The target is a MazG-like protein from bacteria, and the binder is an 87-residue helical minibinder. The site poses a mixed chemical problem. A greasy strip built from Y17, L20, I24, L36, L39, L44 and M63 runs between charges of both signs: acids at E32, E33, D41 and E70, bases at R47 and K67. A binder has to cover the grease without leaving those charges unanswered. W29, a loop tryptophan, sits at the edge and offers a broad aromatic face.

Target sequence: MTLQETAEKTMDIRKIYHELEKKIHGKEWTSEEDALAFLTDAALIGRLVMAKEGRWPSSEESMLPSKIGECVWWLAVLAEENGLSFADCVETFLKEKEEFLKQE

Starting binder: GKLSEMEKFLDKLIEESNLSEKEKRQARALIEAFADVYRFLEGYLSKEKQKSFIASFVVRILIEYGLYKDEKLLQKALKFIRKLEAQ

In the starting design, helices 2 and 3 supply most of the contacts. Everything below is computed, not measured: the structures are models, and each verdict on binding reflects how favorably a structure prediction model judged the interface.

## Round 1: E32→L + V37→Y + S52→Y

On binder helix 2, E32 formed a salt bridge with the target's R47, and V37 lay against L39. On helix 3, S52 hydrogen-bonded to the target's E33. With all three replacements in place, the design was less likely to bind, by the model, so the starting design remained the current lead. L32 still lay against R47 but could not pair with its charge, and Y52 had turned to K27. Losing polar partners for R47 and E33 probably hurt.

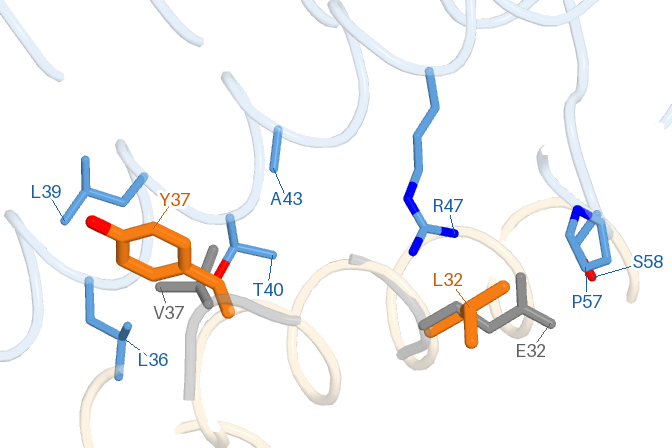
V37→Y and E32→L, with the old side chains in gray, the new ones in orange and target residues including L39 and R47 in blue. Here and below, any dashes link polar atoms that lie close in one sampled model; the text counts only contacts that most of the models share.

## Round 2: F34→I + K49→Q

F34, on binder helix 2, covered the target's L36. K49, on helix 3, made a salt bridge with the target's E32. The model rated this pair much less likely to bind, and neither replacement was kept. I34 now touched T40 instead of L36, while Q49 held E32 by a hydrogen bond alone. A likely factor is that neutral glutamine cannot balance the acid's charge, though the shift at position 34 may matter as much.

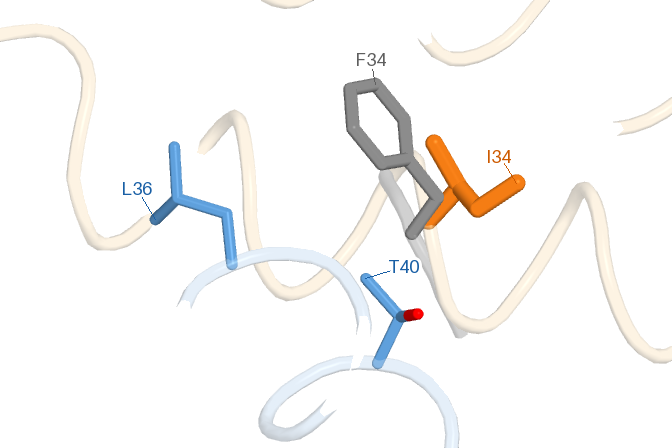
F34→I beside the target's L36 and T40.

## Round 3: R25→Q + A33→Y + R60→M

R25 hydrogen-bonded to the target's S59, and the small A33 rested on L44. R60, on binder helix 3, did several jobs: it lay along W29 and formed salt bridges with D41 and E70, despite having K67 close by. By the model, the triple replacement was far less likely to bind, and the lead did not change. Y33 actually gained contacts, reaching A43, L44, W56 and R47, the last with a hydrogen bond as well. Q25 had no lasting contact, and M60 kept only W29. The lost charge pairing at D41 and E70 is the likeliest cost.

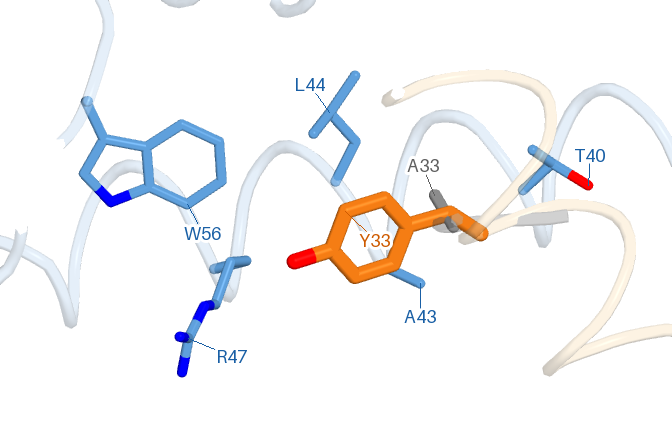
A33→Y among the target's A43, L44, R47 and W56.

## Round 4: K22→R + R60→V + E64→K

K22 merely brushed the target's S59 and S62. R60 had the contacts described in round 3, and its neighbor E64 formed a salt bridge with K67 while sitting near the like-charged E70. Binding became far less likely in the model's view, and the starting design stayed in the lead. The complex was not placed reliably enough to read any new contacts. The charges suggest a reason all the same: valine cannot pair with D41 or E70, and K64 would meet K67 with the same sign.

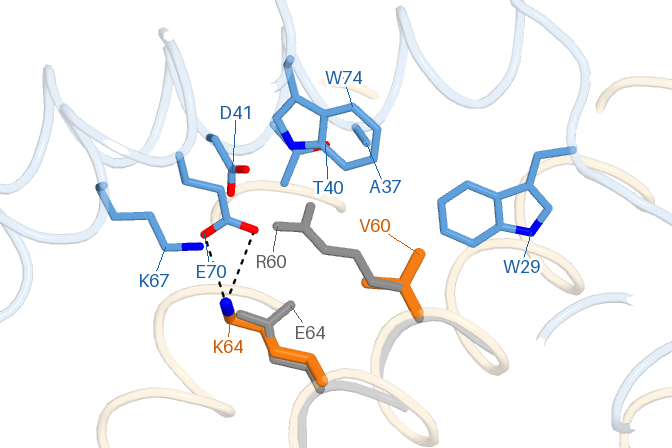
R60→V and E64→K near the target's W29, D41, K67 and E70.

## Round 5: K22→E + Q26→E + D36→P

All three positions are on binder helix 2. K22 had its glancing touch on S59 and S62, Q26 lay against M63, and D36 shared the target's R47 with the binder's own E32 through salt bridges. This version was more likely to bind, by the model, and all three replacements were carried forward into a new current lead. E26 still covered M63, while E22 and P36 had no steady contact. The contacts do not explain the gain, since a salt bridge disappeared, but E32 still held R47, so D36 may have been partly redundant.

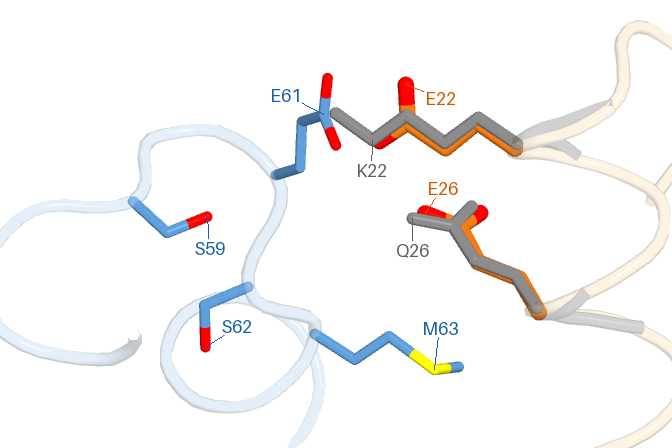
Q26→E and K22→E near the target's S59, S62 and M63.

## Round 6: E22→H + F34→V + V59→L

In the new lead, E22 touched nothing steadily, F34 covered the target's L36, and V59 on binder helix 3 lay against H25. Once replaced, they left the design less likely to bind, by the model, and the lead held. L59 reached I24 as well as H25, and H22 grazed S62. V34, however, had moved from L36 to T40, as I34 did in round 2. The smaller side chain probably covers the greasy strip less well.

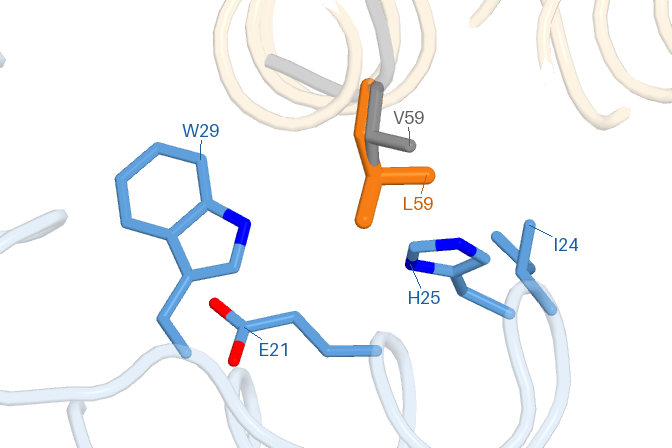
V59→L beside the target's I24 and H25.

## Round 7: F34→T + F53→V + Y68→L

F34 again started on the target's L36. F53, on binder helix 3, spanned L36 and the carbon chains of E32 and E33, and Y68, in a loop, covered L20 and I24. The model considered the result much less likely to bind, and the three were dropped. T34 touched T40, V53 kept only L36, and L68 kept only I24. Two aromatic rings and a phenol had given way to smaller groups, so lost hydrophobic cover is the natural inference, without saying which position cost most.

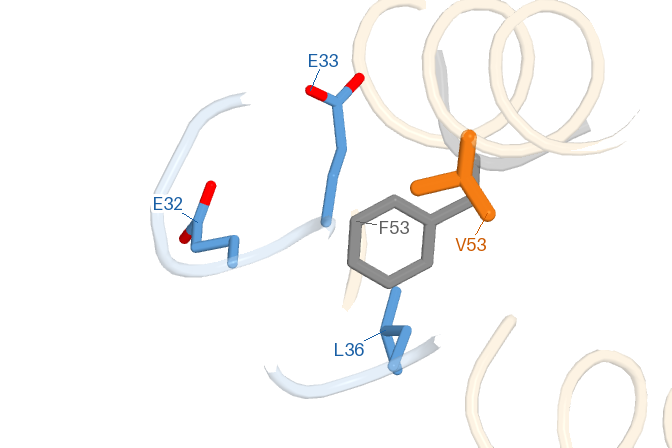
F53→V against the target's E32, E33 and L36.

## Round 8: F53→I + L62→M + E64→Y

F53 was in the contacts just described, L62 barely reached the target's I24, and E64 had its salt bridge with K67 and its uneasy closeness to E70. The verdict was a design less likely to bind, by the model, so the lead from round 5 stood. I53 kept L36 but not the two acids, and M62 had no steady contact. Y64 settled on E70 with a hydrogen bond, relieving that like-charge clash but giving up K67. The smaller group at 53 may account for part of the loss.

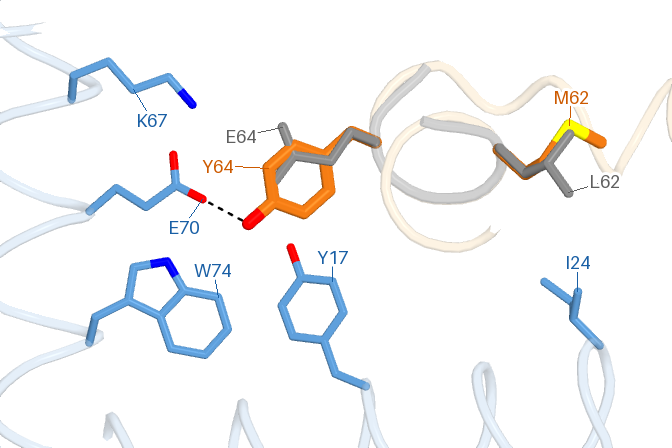
E64→Y and L62→M near the target's I24, K67 and E70.

## Round 9: L30→F + R60→L

L30, on binder helix 2, lay against the target's T40. R60 was still on W29 and paired with D41 and E70. This combination came out much less likely to bind, by the model, and was not adopted. F30 found more to touch, adding D41 and L44 to T40, while L60 retained W29 alone. As with methionine in round 3, a greasy side chain could keep the tryptophan but not answer the acids, which probably outweighed the extra contacts at 30.

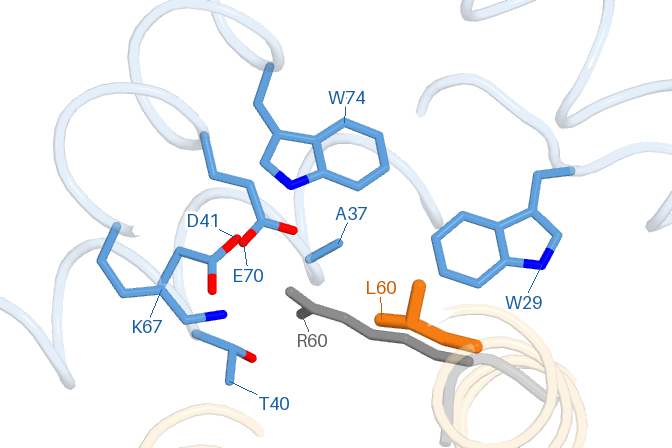
R60→L near the target's W29, D41 and E70.

## Round 10: E26→I + A29→F + S56→A

E26 lay against the target's M63, and A29 just reached L44 and M63. S56, on binder helix 3, touched W29 and E33. Despite the added grease, the model called the design less likely to bind, and the lead was unchanged. I26 stayed on M63, F29 spread over L44, E60 and M63, and A56 kept both of its neighbors. Nothing in these contacts explains the drop.

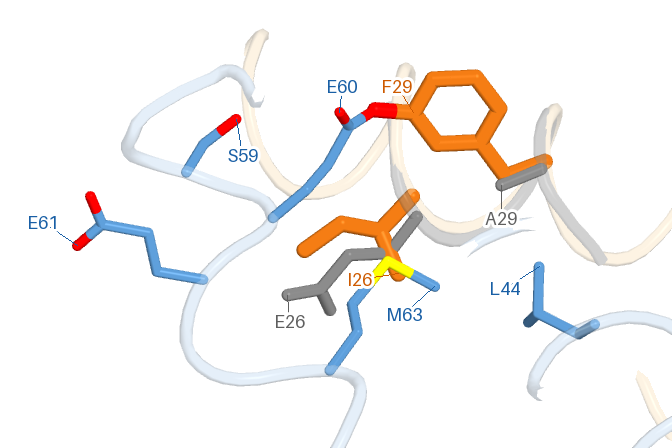
A29→F and E26→I near the target's L44, E60 and M63.

## Round 11: E22→K + A33→L + A55→V

E22 was without a steady partner, A33 rested on the target's L44, and A55 on binder helix 3 only grazed H25. The replacements made binding less likely in the model's estimate, and none was retained. Yet every one of them gained contacts: K22 reached S59 and hydrogen-bonded to S62, L33 spread over A43, L44 and R47, and V55 settled on H25. The contacts therefore leave the result unexplained; more touching did not mean a better prediction.

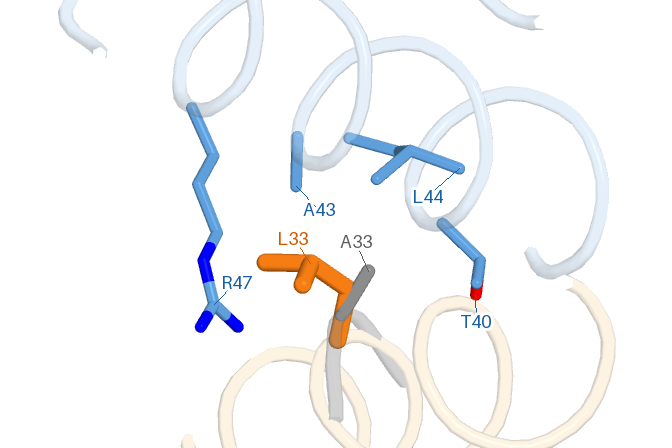
A33→L among the target's A43, L44 and R47.

## Round 12: L30→F + S52→N + I63→V

L30 sat on the target's T40 and S52 hydrogen-bonded to E33. I63, on binder helix 3, filled the greasy patch formed by Y17, L20 and I24, and also touched E21. By the model, this trio was far less likely to bind, so the lead stayed put. F30 kept T40, N52 switched its hydrogen bond to K27, and V63 held only Y17. Valine is smaller than isoleucine, and the patch it left uncovered is a plausible cause.

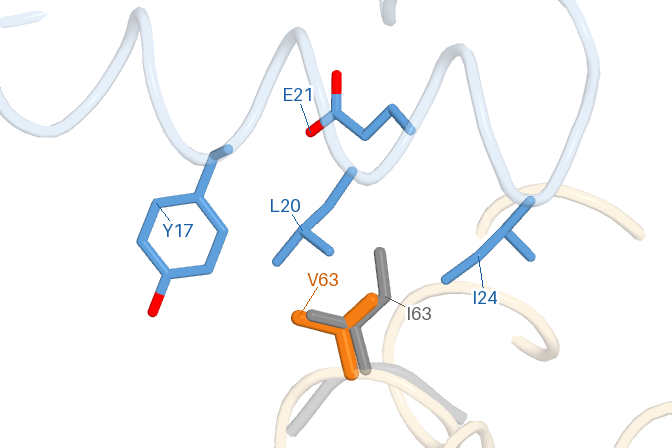
I63→V within the target's patch of Y17, L20, E21 and I24.

## Round 13: E22→L + F57→M

E22 had no steady contact, and F57 on binder helix 3 came only lightly against the target's T40. The pair made the design more likely to bind, by the model, and both replacements were carried into a new current lead. Neither L22 nor M57 had a steady contact of its own. The changes appeared elsewhere: the backbone at binder E32 hydrogen-bonded to R47, K49 lay more closely along the target's E32, and I81 on helix 4 met H25. How the two replacements led to these is not clear from the contacts.

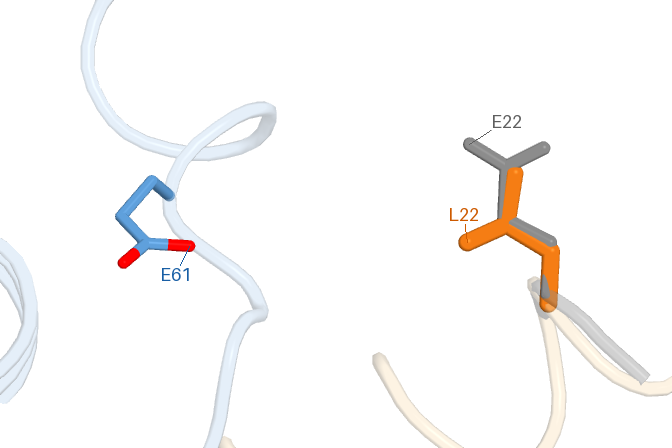
E22→L, with the target's E61 nearby.

## Round 14: K49→E + R60→L + Q75→K

K49 now both lay along the target's E32 and formed a salt bridge with it. R60 covered W29 and paired with D41 and E70, while Q75 on binder helix 4 was clear of the target. The outcome was a design much less likely to bind, by the model, and the round 13 version remained in front. Its placement was too uncertain for new contacts to be read. Charge offers the likeliest reason: E49 would face an acid with another acid, and L60 leaves two more unpaired.

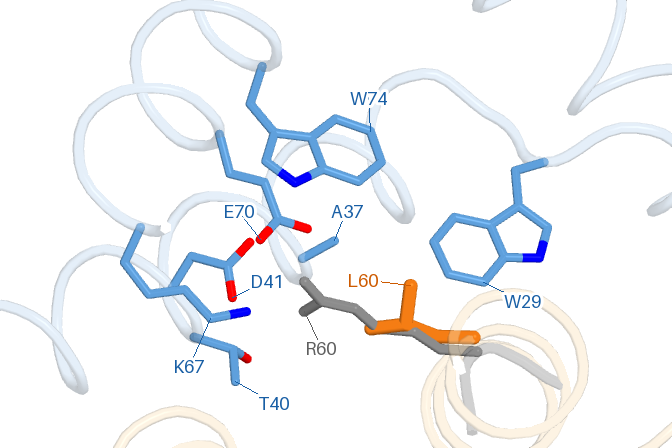
R60→L near the target's W29, D41 and E70.

## Round 15: E32→N + L41→F + L62→F

Binder E32 held the target's R47 twice, by its side-chain salt bridge and its backbone hydrogen bond. L41 came near L36 and L39, and L62 skimmed I24. With these replaced, the model found binding less likely, and the lead was kept. N32 only grazed R47. F41 settled on L39, F62 was no better placed than leucine, and I81 lost H25. Asparagine has no charge to offer arginine, which fits the loss also seen with leucine in round 1.

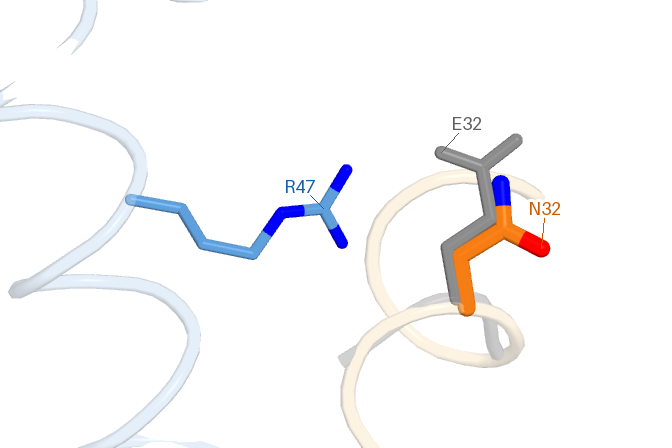
E32→N beside the target's R47.

## Round 16: A33→V + F53→Y + L78→F

A33 rested on the target's L44, F53 covered E32, E33 and L36, and L78 on binder helix 4 barely met I24. This set, too, was less likely to bind, by the model, and it was set aside. Locally it looked sound: V33 added T40, F78 sat firmly on I24, and Y53 kept all its neighbors and hydrogen-bonded to E32. Elsewhere, though, the backbone bond to R47 and R60's contact with W29 were gone, which may be where the cost lay.

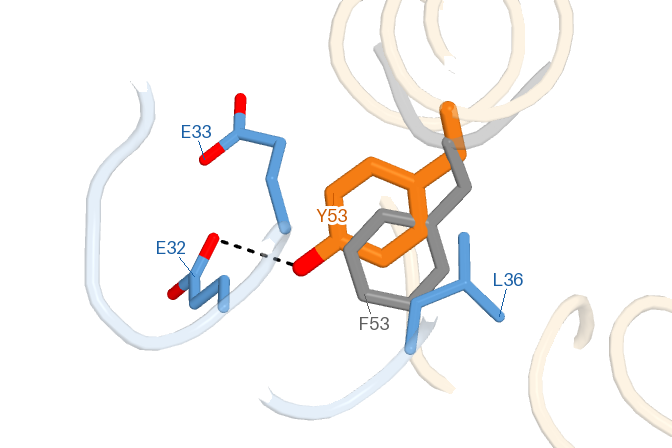
F53→Y against the target's E32, E33 and L36.

## The overall best

The round 13 design finished as the best. It differs from the start by K22→L, Q26→E, D36→P and F57→M, and is more likely to bind than the start, by the model.

Final binder: GKLSEMEKFLDKLIEESNLSELEKREARALIEAFAPVYRFLEGYLSKEKQKSFIASMVVRILIEYGLYKDEKLLQKALKFIRKLEAQ

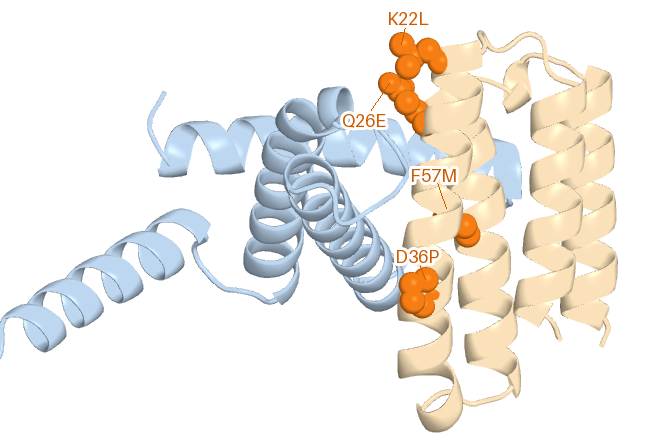
The whole final complex, with the target in pale blue, the binder in pale orange and the changed side chains as orange spheres.

## What this target wants from a binder

Every round changed more than one residue, so these lessons are patterns, not isolated effects. The predictions most consistently favor arginine at binder position 60. Methionine, valine and leucine there each came with a large drop, and where contacts could be read, the greasy replacements kept W29 but lost D41 and E70. A long, positively charged side chain serves all three. Position 49 likewise favors lysine facing the target's E32, and position 32 favors glutamate facing R47.

The greasy strip seems to want large side chains that fit: phenylalanine at 34 and 53, tyrosine at 68 and isoleucine at 63. Smaller replacements at these positions always came with a loss. Bigger was not a remedy elsewhere, as aromatic residues at 29 and 30, or larger groups at 33, gained contacts in rounds that still fared worse. Serine at 52, which reaches E33, also outlasted tyrosine and asparagine.

The changes that were kept lay at 22, 26, 36 and 57, mostly where contact was slight or could be spared. The predictions therefore favor exploring the margins while avoiding uncharged or oppositely charged replacements at 60, 49 and 32, and not counting added contacts as proof of a better binder.